# Editing a minibinder against a PAS domain

The binder covers a patch of aromatic and aliphatic side chains, bordered by charged and polar ones, where helices, loops and strands of the target meet. That target is a PAS domain-containing protein from Alphaproteobacteria, and the binder is a 70-residue helical miniprotein. Every structure and outcome here is computed, and none has been tested at the bench.

Target sequence: MDFTALVELASGREAVPSDAMSANPPRSLPFNNALDLAEFQSVHEIVTGMSDDGVVVWDKFDIAPFAALMPSIATLDQFKTDAGEDDYIYRFVGQNLETIAKRSLRKTSLREVLHGKNRDAILQEYGATLTGRVPRASTGNVDISDLVWVRYLRFLYPVRTKTGVDRLLLFMLFAAP

Starting binder: SKEEKIKELTKTFTRTFNSIYDMYEEMKSELEDDDDGDNEKQKEPVKRAGKLLIELKKDFIYELKKILFS

Co-folded model of the target and the binder:
Amino acid sequence: MDFTALVELASGREAVPSDAMSANPPRSLPFNNALDLAEFQSVHEIVTGMSDDGVVVWDKFDIAPFAALMPSIATLDQFKTDAGEDDYIYRFVGQNLETIAKRSLRKTSLREVLHGKNRDAILQEYGATLTGRVPRASTGNVDISDLVWVRYLRFLYPVRTKTGVDRLLLFMLFAAP
Amino acid sequence: SKEEKIKELTKTFTRTFNSIYDMYEEMKSELEDDDDGDNEKQKEPVKRAGKLLIELKKDFIYELKKILFS
């Protein structure tokens, strides 16, 4: 199953009018269906080698296995806002992601770059990944630029640091309609 | 054409190299901020990343020469 087929499967048969190309909330993919894509299977094999029980152990993290994939990788750290809400700040962002975003994302938070129902759904997905300690796959639209019509597939992994399971590793692929 | 191949090779190399370099710098920064942690385990992956950057440059030059002299 290729990228386009996975996006269509996750999106259902919903036709998206041009006016409704604003960012839709992410839709879950069955993780095993996402593994049909060779790039995702490769990422999963590498990540499993750095993991305990489905959680990436940051002390085991190694760039070398990721070399060709690094442009499509990002990491984020969970933190509490002044209002006591969860937020996530980009620590590392691969260049493919910054090219799509048309800006540097490093040291920006999700609440700074996302809005509305899409923001709320992504914050919930990221929080649930950390709490559940189980990787997730999803699809959605880019919500950072005038490229909201660009679709993505995302793997999302919980990461254990010295302070807890409070980091996310993501891998993203993009397609235009 | 050779020009198109060189352009695509350079674009791919630059994107990959810069992404690895940026993560390498981030990991180095984390080690420096955590002076009293167990830094010995993380020093080896950072050293391997440095060697990888050198090898990527060598690979790029080799592939560039293949296109130029094909």

At the start, the binder's first helix lays I20, M23 and M27 against a hydrophobic surface formed by target W58, F61, I63, A67, M70 and F92. A loop and the second helix pass over target D62, I63 and A64. Each mutant is compared with the parent, the best design up to that point.

## N18V+I20F+E26R+D38E

With N18V+I20F+E26R+D38E, computed binding goes down sharply. The model cannot place this mutant reliably, and the parent stays. Binder I20 normally fits against target I63, A67 and M70, where a phenyl ring may be too bulky, and E26R brings a positive charge near target R91. Neither can be singled out from the accompanying edits.

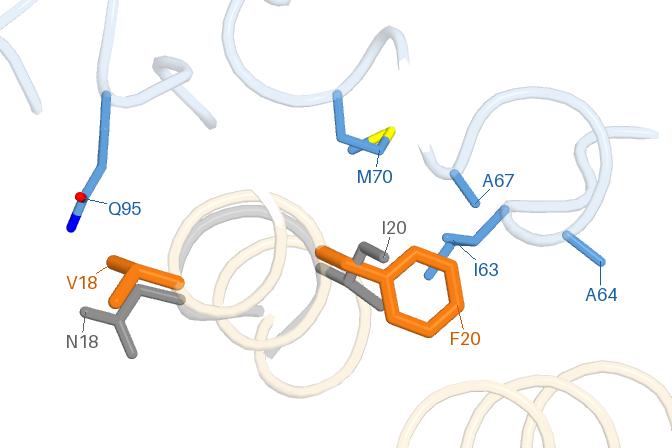
Binder edits I20F and N18V, overlaid on the parent's pose near target I63, A67, M70 and Q95, with old side chains gray, new ones orange and target residues blue. Here and below, any dashes link polar atoms that lie close in one sampled model; the text follows the consensus of the predictions, so the two can differ.

## T16I+S19L+D22W+G37W

T16I+S19L+D22W+G37W is a much poorer predicted binder and is dropped. No dependable pose emerges. Leucine cannot make the hydrogen bond from binder S19 to the backbone of target Q95, and tryptophan needs far more room than binder D22 occupies against target F92. Either could contribute.

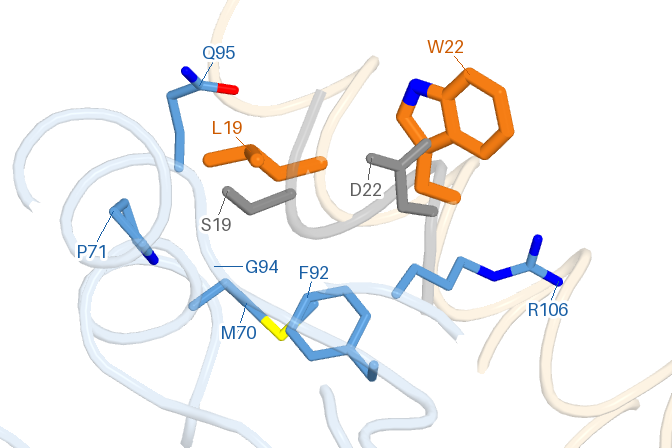
S19L and D22W beside target M70, P71, F92 and Q95.

## S19G

S19G alone is less likely to bind, by the model, so serine stays. In the parent it rests against target M70 and P71 while hydrogen-bonding to the Q95 backbone. The mutant's placement is uncertain, but glycine offers neither packing nor a hydroxyl, and it tends to destabilize helices.

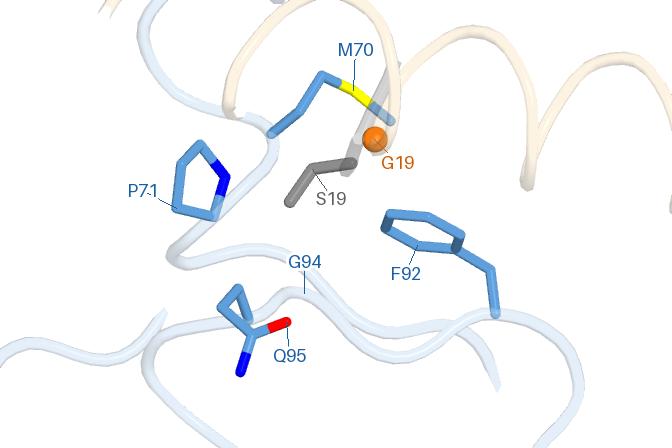
S19G with target M70, P71 and Q95.

## E30D

E30D is expected to hurt and is not kept. Binder E30 hydrogen-bonds to target W58 and forms a salt bridge with R167. Aspartate retains the charge yet yields no trustworthy pose, which suggests that the carboxylate needs glutamate's extra methylene to reach its partners.

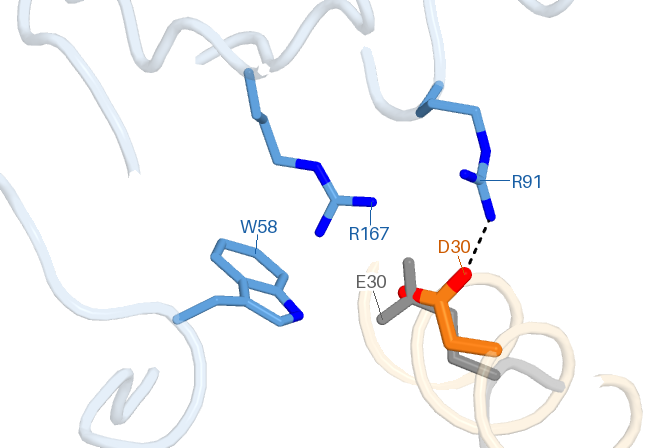
E30D near target W58, R91 and R167.

## R48G

With R48G the modelled interaction gets stronger, and this mutant becomes the parent. The binder's loop gives up a salt bridge to target D62, and glycine makes no lasting contact in its place. Elsewhere, binder R15 gains target T99, while I20 loses I63. These contacts do not explain the gain; perhaps a more flexible loop settles more easily.

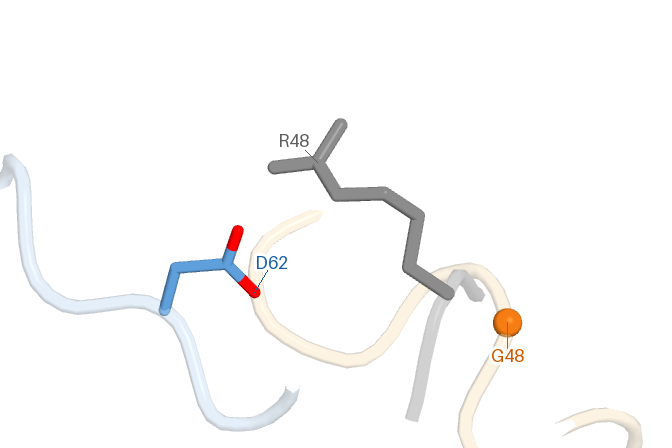
R48G beside target D62.

## T16V+E30I+D34E+K41R

Computed binding falls steeply for T16V+E30I+D34E+K41R, leaving the parent unchanged. The model finds no convincing arrangement. E30I is the natural suspect, since isoleucine cannot make glutamate's polar bonds to target W58 and R167, whereas the other positions had little or no target contact. It is not isolated here, though.

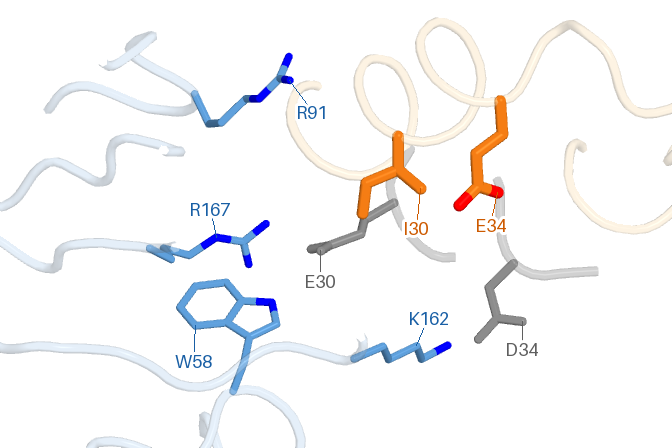
E30I and D34E with target W58, K162 and R167.

## L52A

L52A is a better predicted binder and is carried forward alongside R48G. Leucine lay against target A64, whereas alanine meets I63 and A67. Binder T16 also gains target P71, M27 gains W58, and K47 gains D62. A smaller side chain on the second helix may let the whole binder seat more snugly.

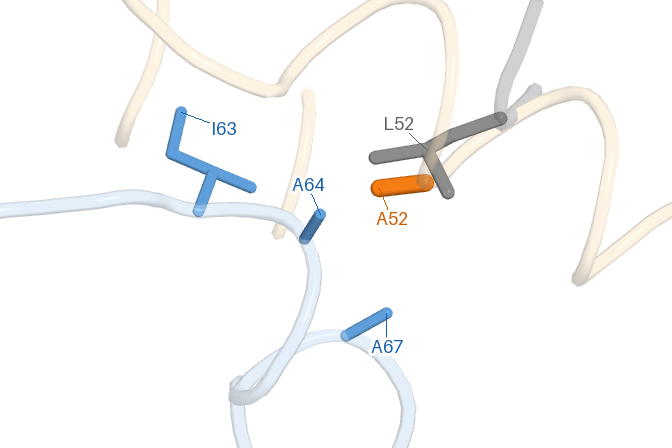
L52A among target I63, A64 and A67.

## M27Q

M27Q makes the modelled interaction much weaker and is discarded. Methionine spans target W58, F61 and I63. Glutamine still touches W58 and hydrogen-bonds to it, but leaves F61 and I63, and binder E30 loses its own bond to W58. The amide seems to trade hydrophobic packing for a hydrogen bond that glutamate already supplied.

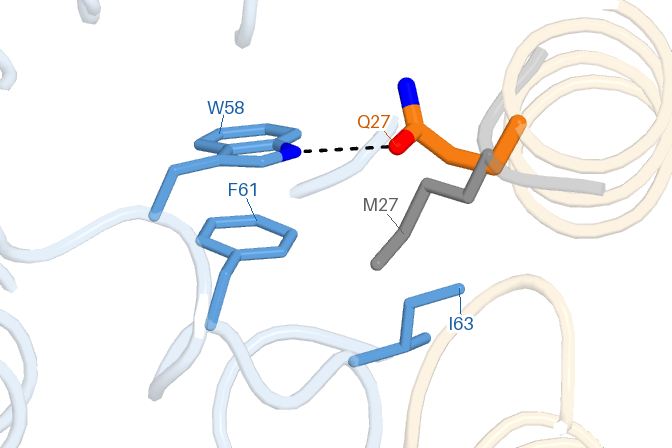
M27Q against target W58, F61 and I63.

## M23I

M23I is far less likely to bind, by the model, and methionine is retained. Binder M23 sits centrally, reaching target W58, F61, I63, M70 and F92. Isoleucine misses W58 and F61. Its neighbours suffer too: binder M27 loses target F61 and I63, and I20 loses A67, despite some new packing elsewhere. Hydrophobicity alone appears insufficient without methionine's length and flexibility.

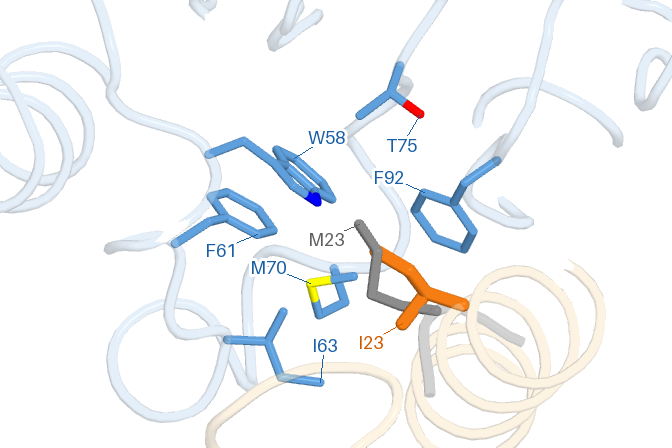
M23I surrounded by target W58, F61, I63, M70 and F92.

## K51E

K51E leaves computed binding about the same, so the parent stands. Binder K51 leans on target A64, which glutamate only grazes, and binder V46 loses target I63. Tolerance of a charge reversal suggests that this position contributes little electrostatically.

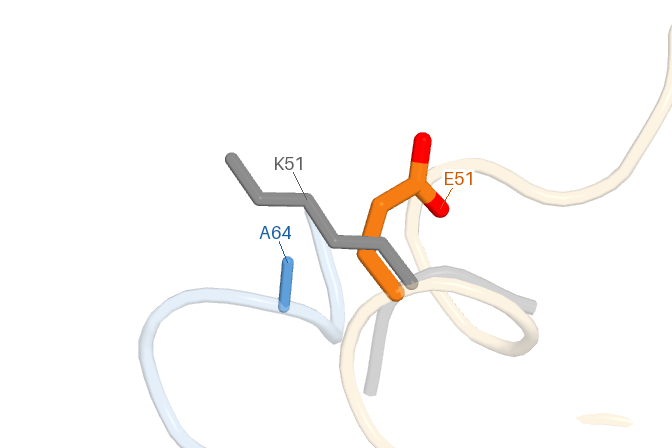
K51E next to target A64.

## M23K+E26P+K51R+A52K

M23K+E26P+K51R+A52K is expected to hurt badly and is set aside. With no reliable pose, the possible causes cannot be separated. M23K puts a charge into the hydrophobic centre, and A52K puts a long side chain against target I63 and A67. Proline may distort the first helix, besides removing the salt bridges that binder E26 now makes with target R91 and R106.

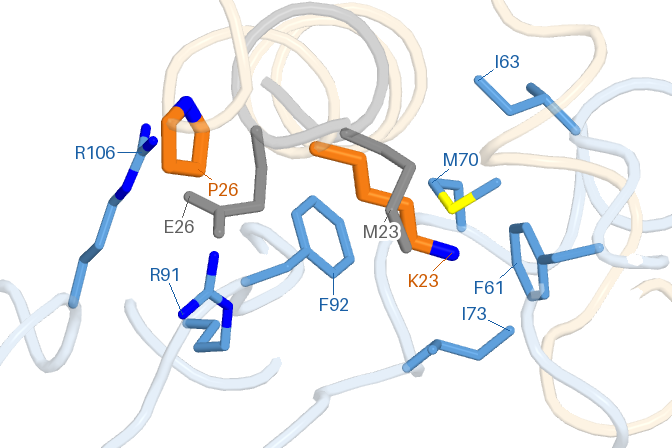
M23K and E26P, overlaid on the parent's pose near target F61, M70, R91, F92 and R106.

## E26T+D34N+K47T+K51S

For E26T+D34N+K47T+K51S the modelled interaction is essentially unchanged, and the parent is kept. Binder T26 still touches target R91 without the salt bridges, so those look dispensable. Binder T47 loses lysine's packing against target D62 but preserves the backbone-to-backbone hydrogen bond with I63, which needs no particular side chain. N34 and S51 make little or no contact.

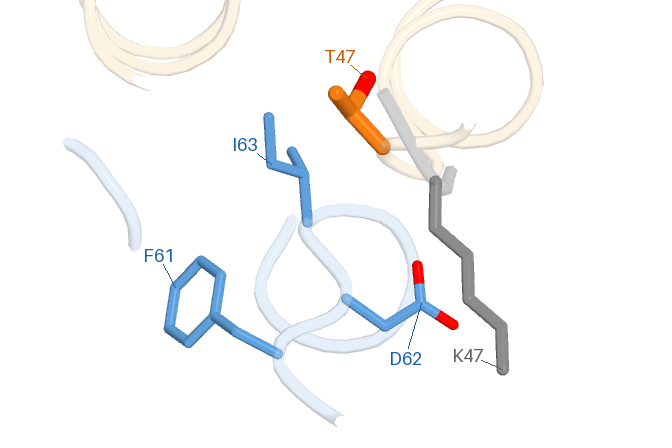
K47T alongside target F61, D62 and I63.

## T12K+E26F+E44F+A49M

With T12K+E26F+E44F+A49M, computed binding goes up, and the whole set enters the parent. Binder F26 exchanges glutamate's salt bridges for packing against target W58, R91 and R167. An aromatic ring suits such company, since tryptophan and arginine both offer flat faces. K12 and F44 make no persistent contact, and M49 only brushes target I63. E26F is therefore the likeliest contributor, although it is never tested alone. The gain comes despite binder E30 now lying near the like-charged target D77.

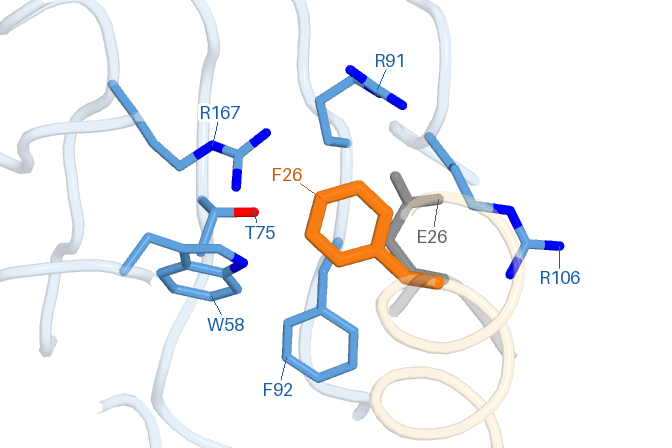
E26F with target W58, R91, R106 and R167.

## T16I

T16I is neither a better nor a poorer predicted binder, and is not adopted. Isoleucine keeps threonine's contact with target P71 and adds A68, while binder R15 also reaches P71. The extra packing brings no evident benefit. This also hints that T16I was not the main problem in T16I+S19L+D22W+G37W, though the parent has since changed.

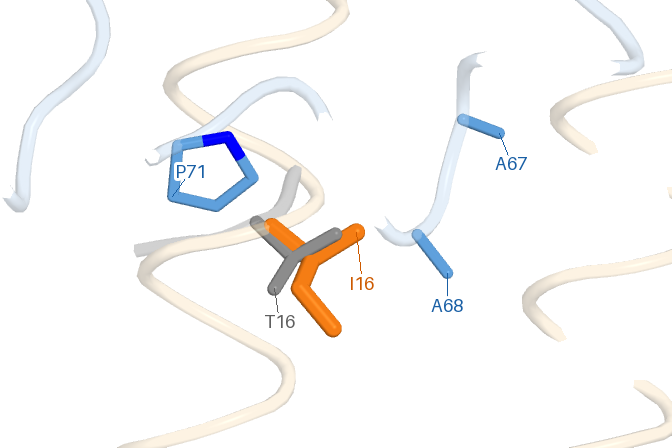
T16I beside target A67, A68 and P71.

## R15Q+E30N+K47R+A52L

The modelled interaction gets far weaker with R15Q+E30N+K47R+A52L, so the parent remains. Binder Q15 adds packing against target P71 and a hydrogen bond to T99. However, N30 loses the bonds to target W58 and R167, and R47 loses both the D62 contact and the backbone bond to I63. A52L reverses an earlier favourable edit, and binder K51 comes away from target A64. Several of these changes may share the cost.

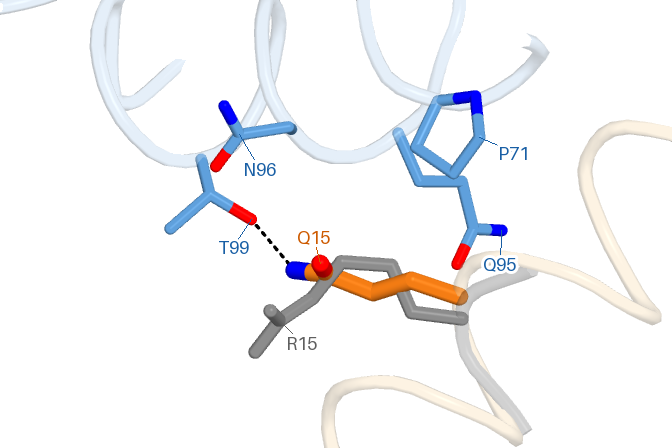
R15Q near target P71, Q95, N96 and T99.

## The resulting design

The best design carries T12K+E26F+E44F+R48G+A49M+L52A. It is a much better predicted binder than the start, and the model is confident of its interface.

Final binder: SKEEKIKELTKKFTRTFNSIYDMYEFMKSELEDDDDGDNEKQKFPVKGMGKALIELKKDFIYELKKILFS

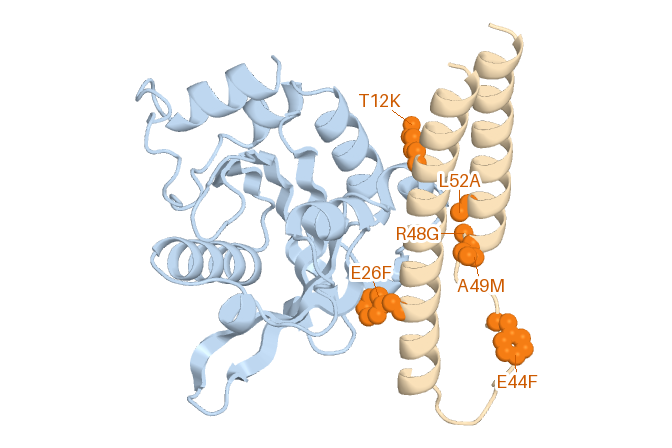
The whole final complex, with the target pale blue, the binder pale orange and side chains that differ from the start as orange spheres.

## What this target wants

The predictions favour a helix with long, flexible hydrophobic side chains at binder positions 23 and 27. Methionines there together cover target W58, F61, I63, M70 and F92, with binder I20 alongside on A67 and M70. A branched replacement at 23 or a polar one at 27 sharply lowers computed binding.

Polar anchors flank this centre. The model prefers serine at binder 19, bonding to the target Q95 backbone, and full-length glutamate at 30, reaching target W58 and R167. Phenylalanine at binder 26 appears to suit target W58, R91 and R167, though its support comes from a combined mutant.

Around target D62 to A67, the predictions favour small residues, glycine at binder 48 and alanine at 52, with the backbone of 47 bonded to target I63. Binder positions 16 and 51 are more forgiving. Avoid shortening the polar anchors or putting leucine back at 52, and do not assume that every salt bridge or extra contact improves predicted binding.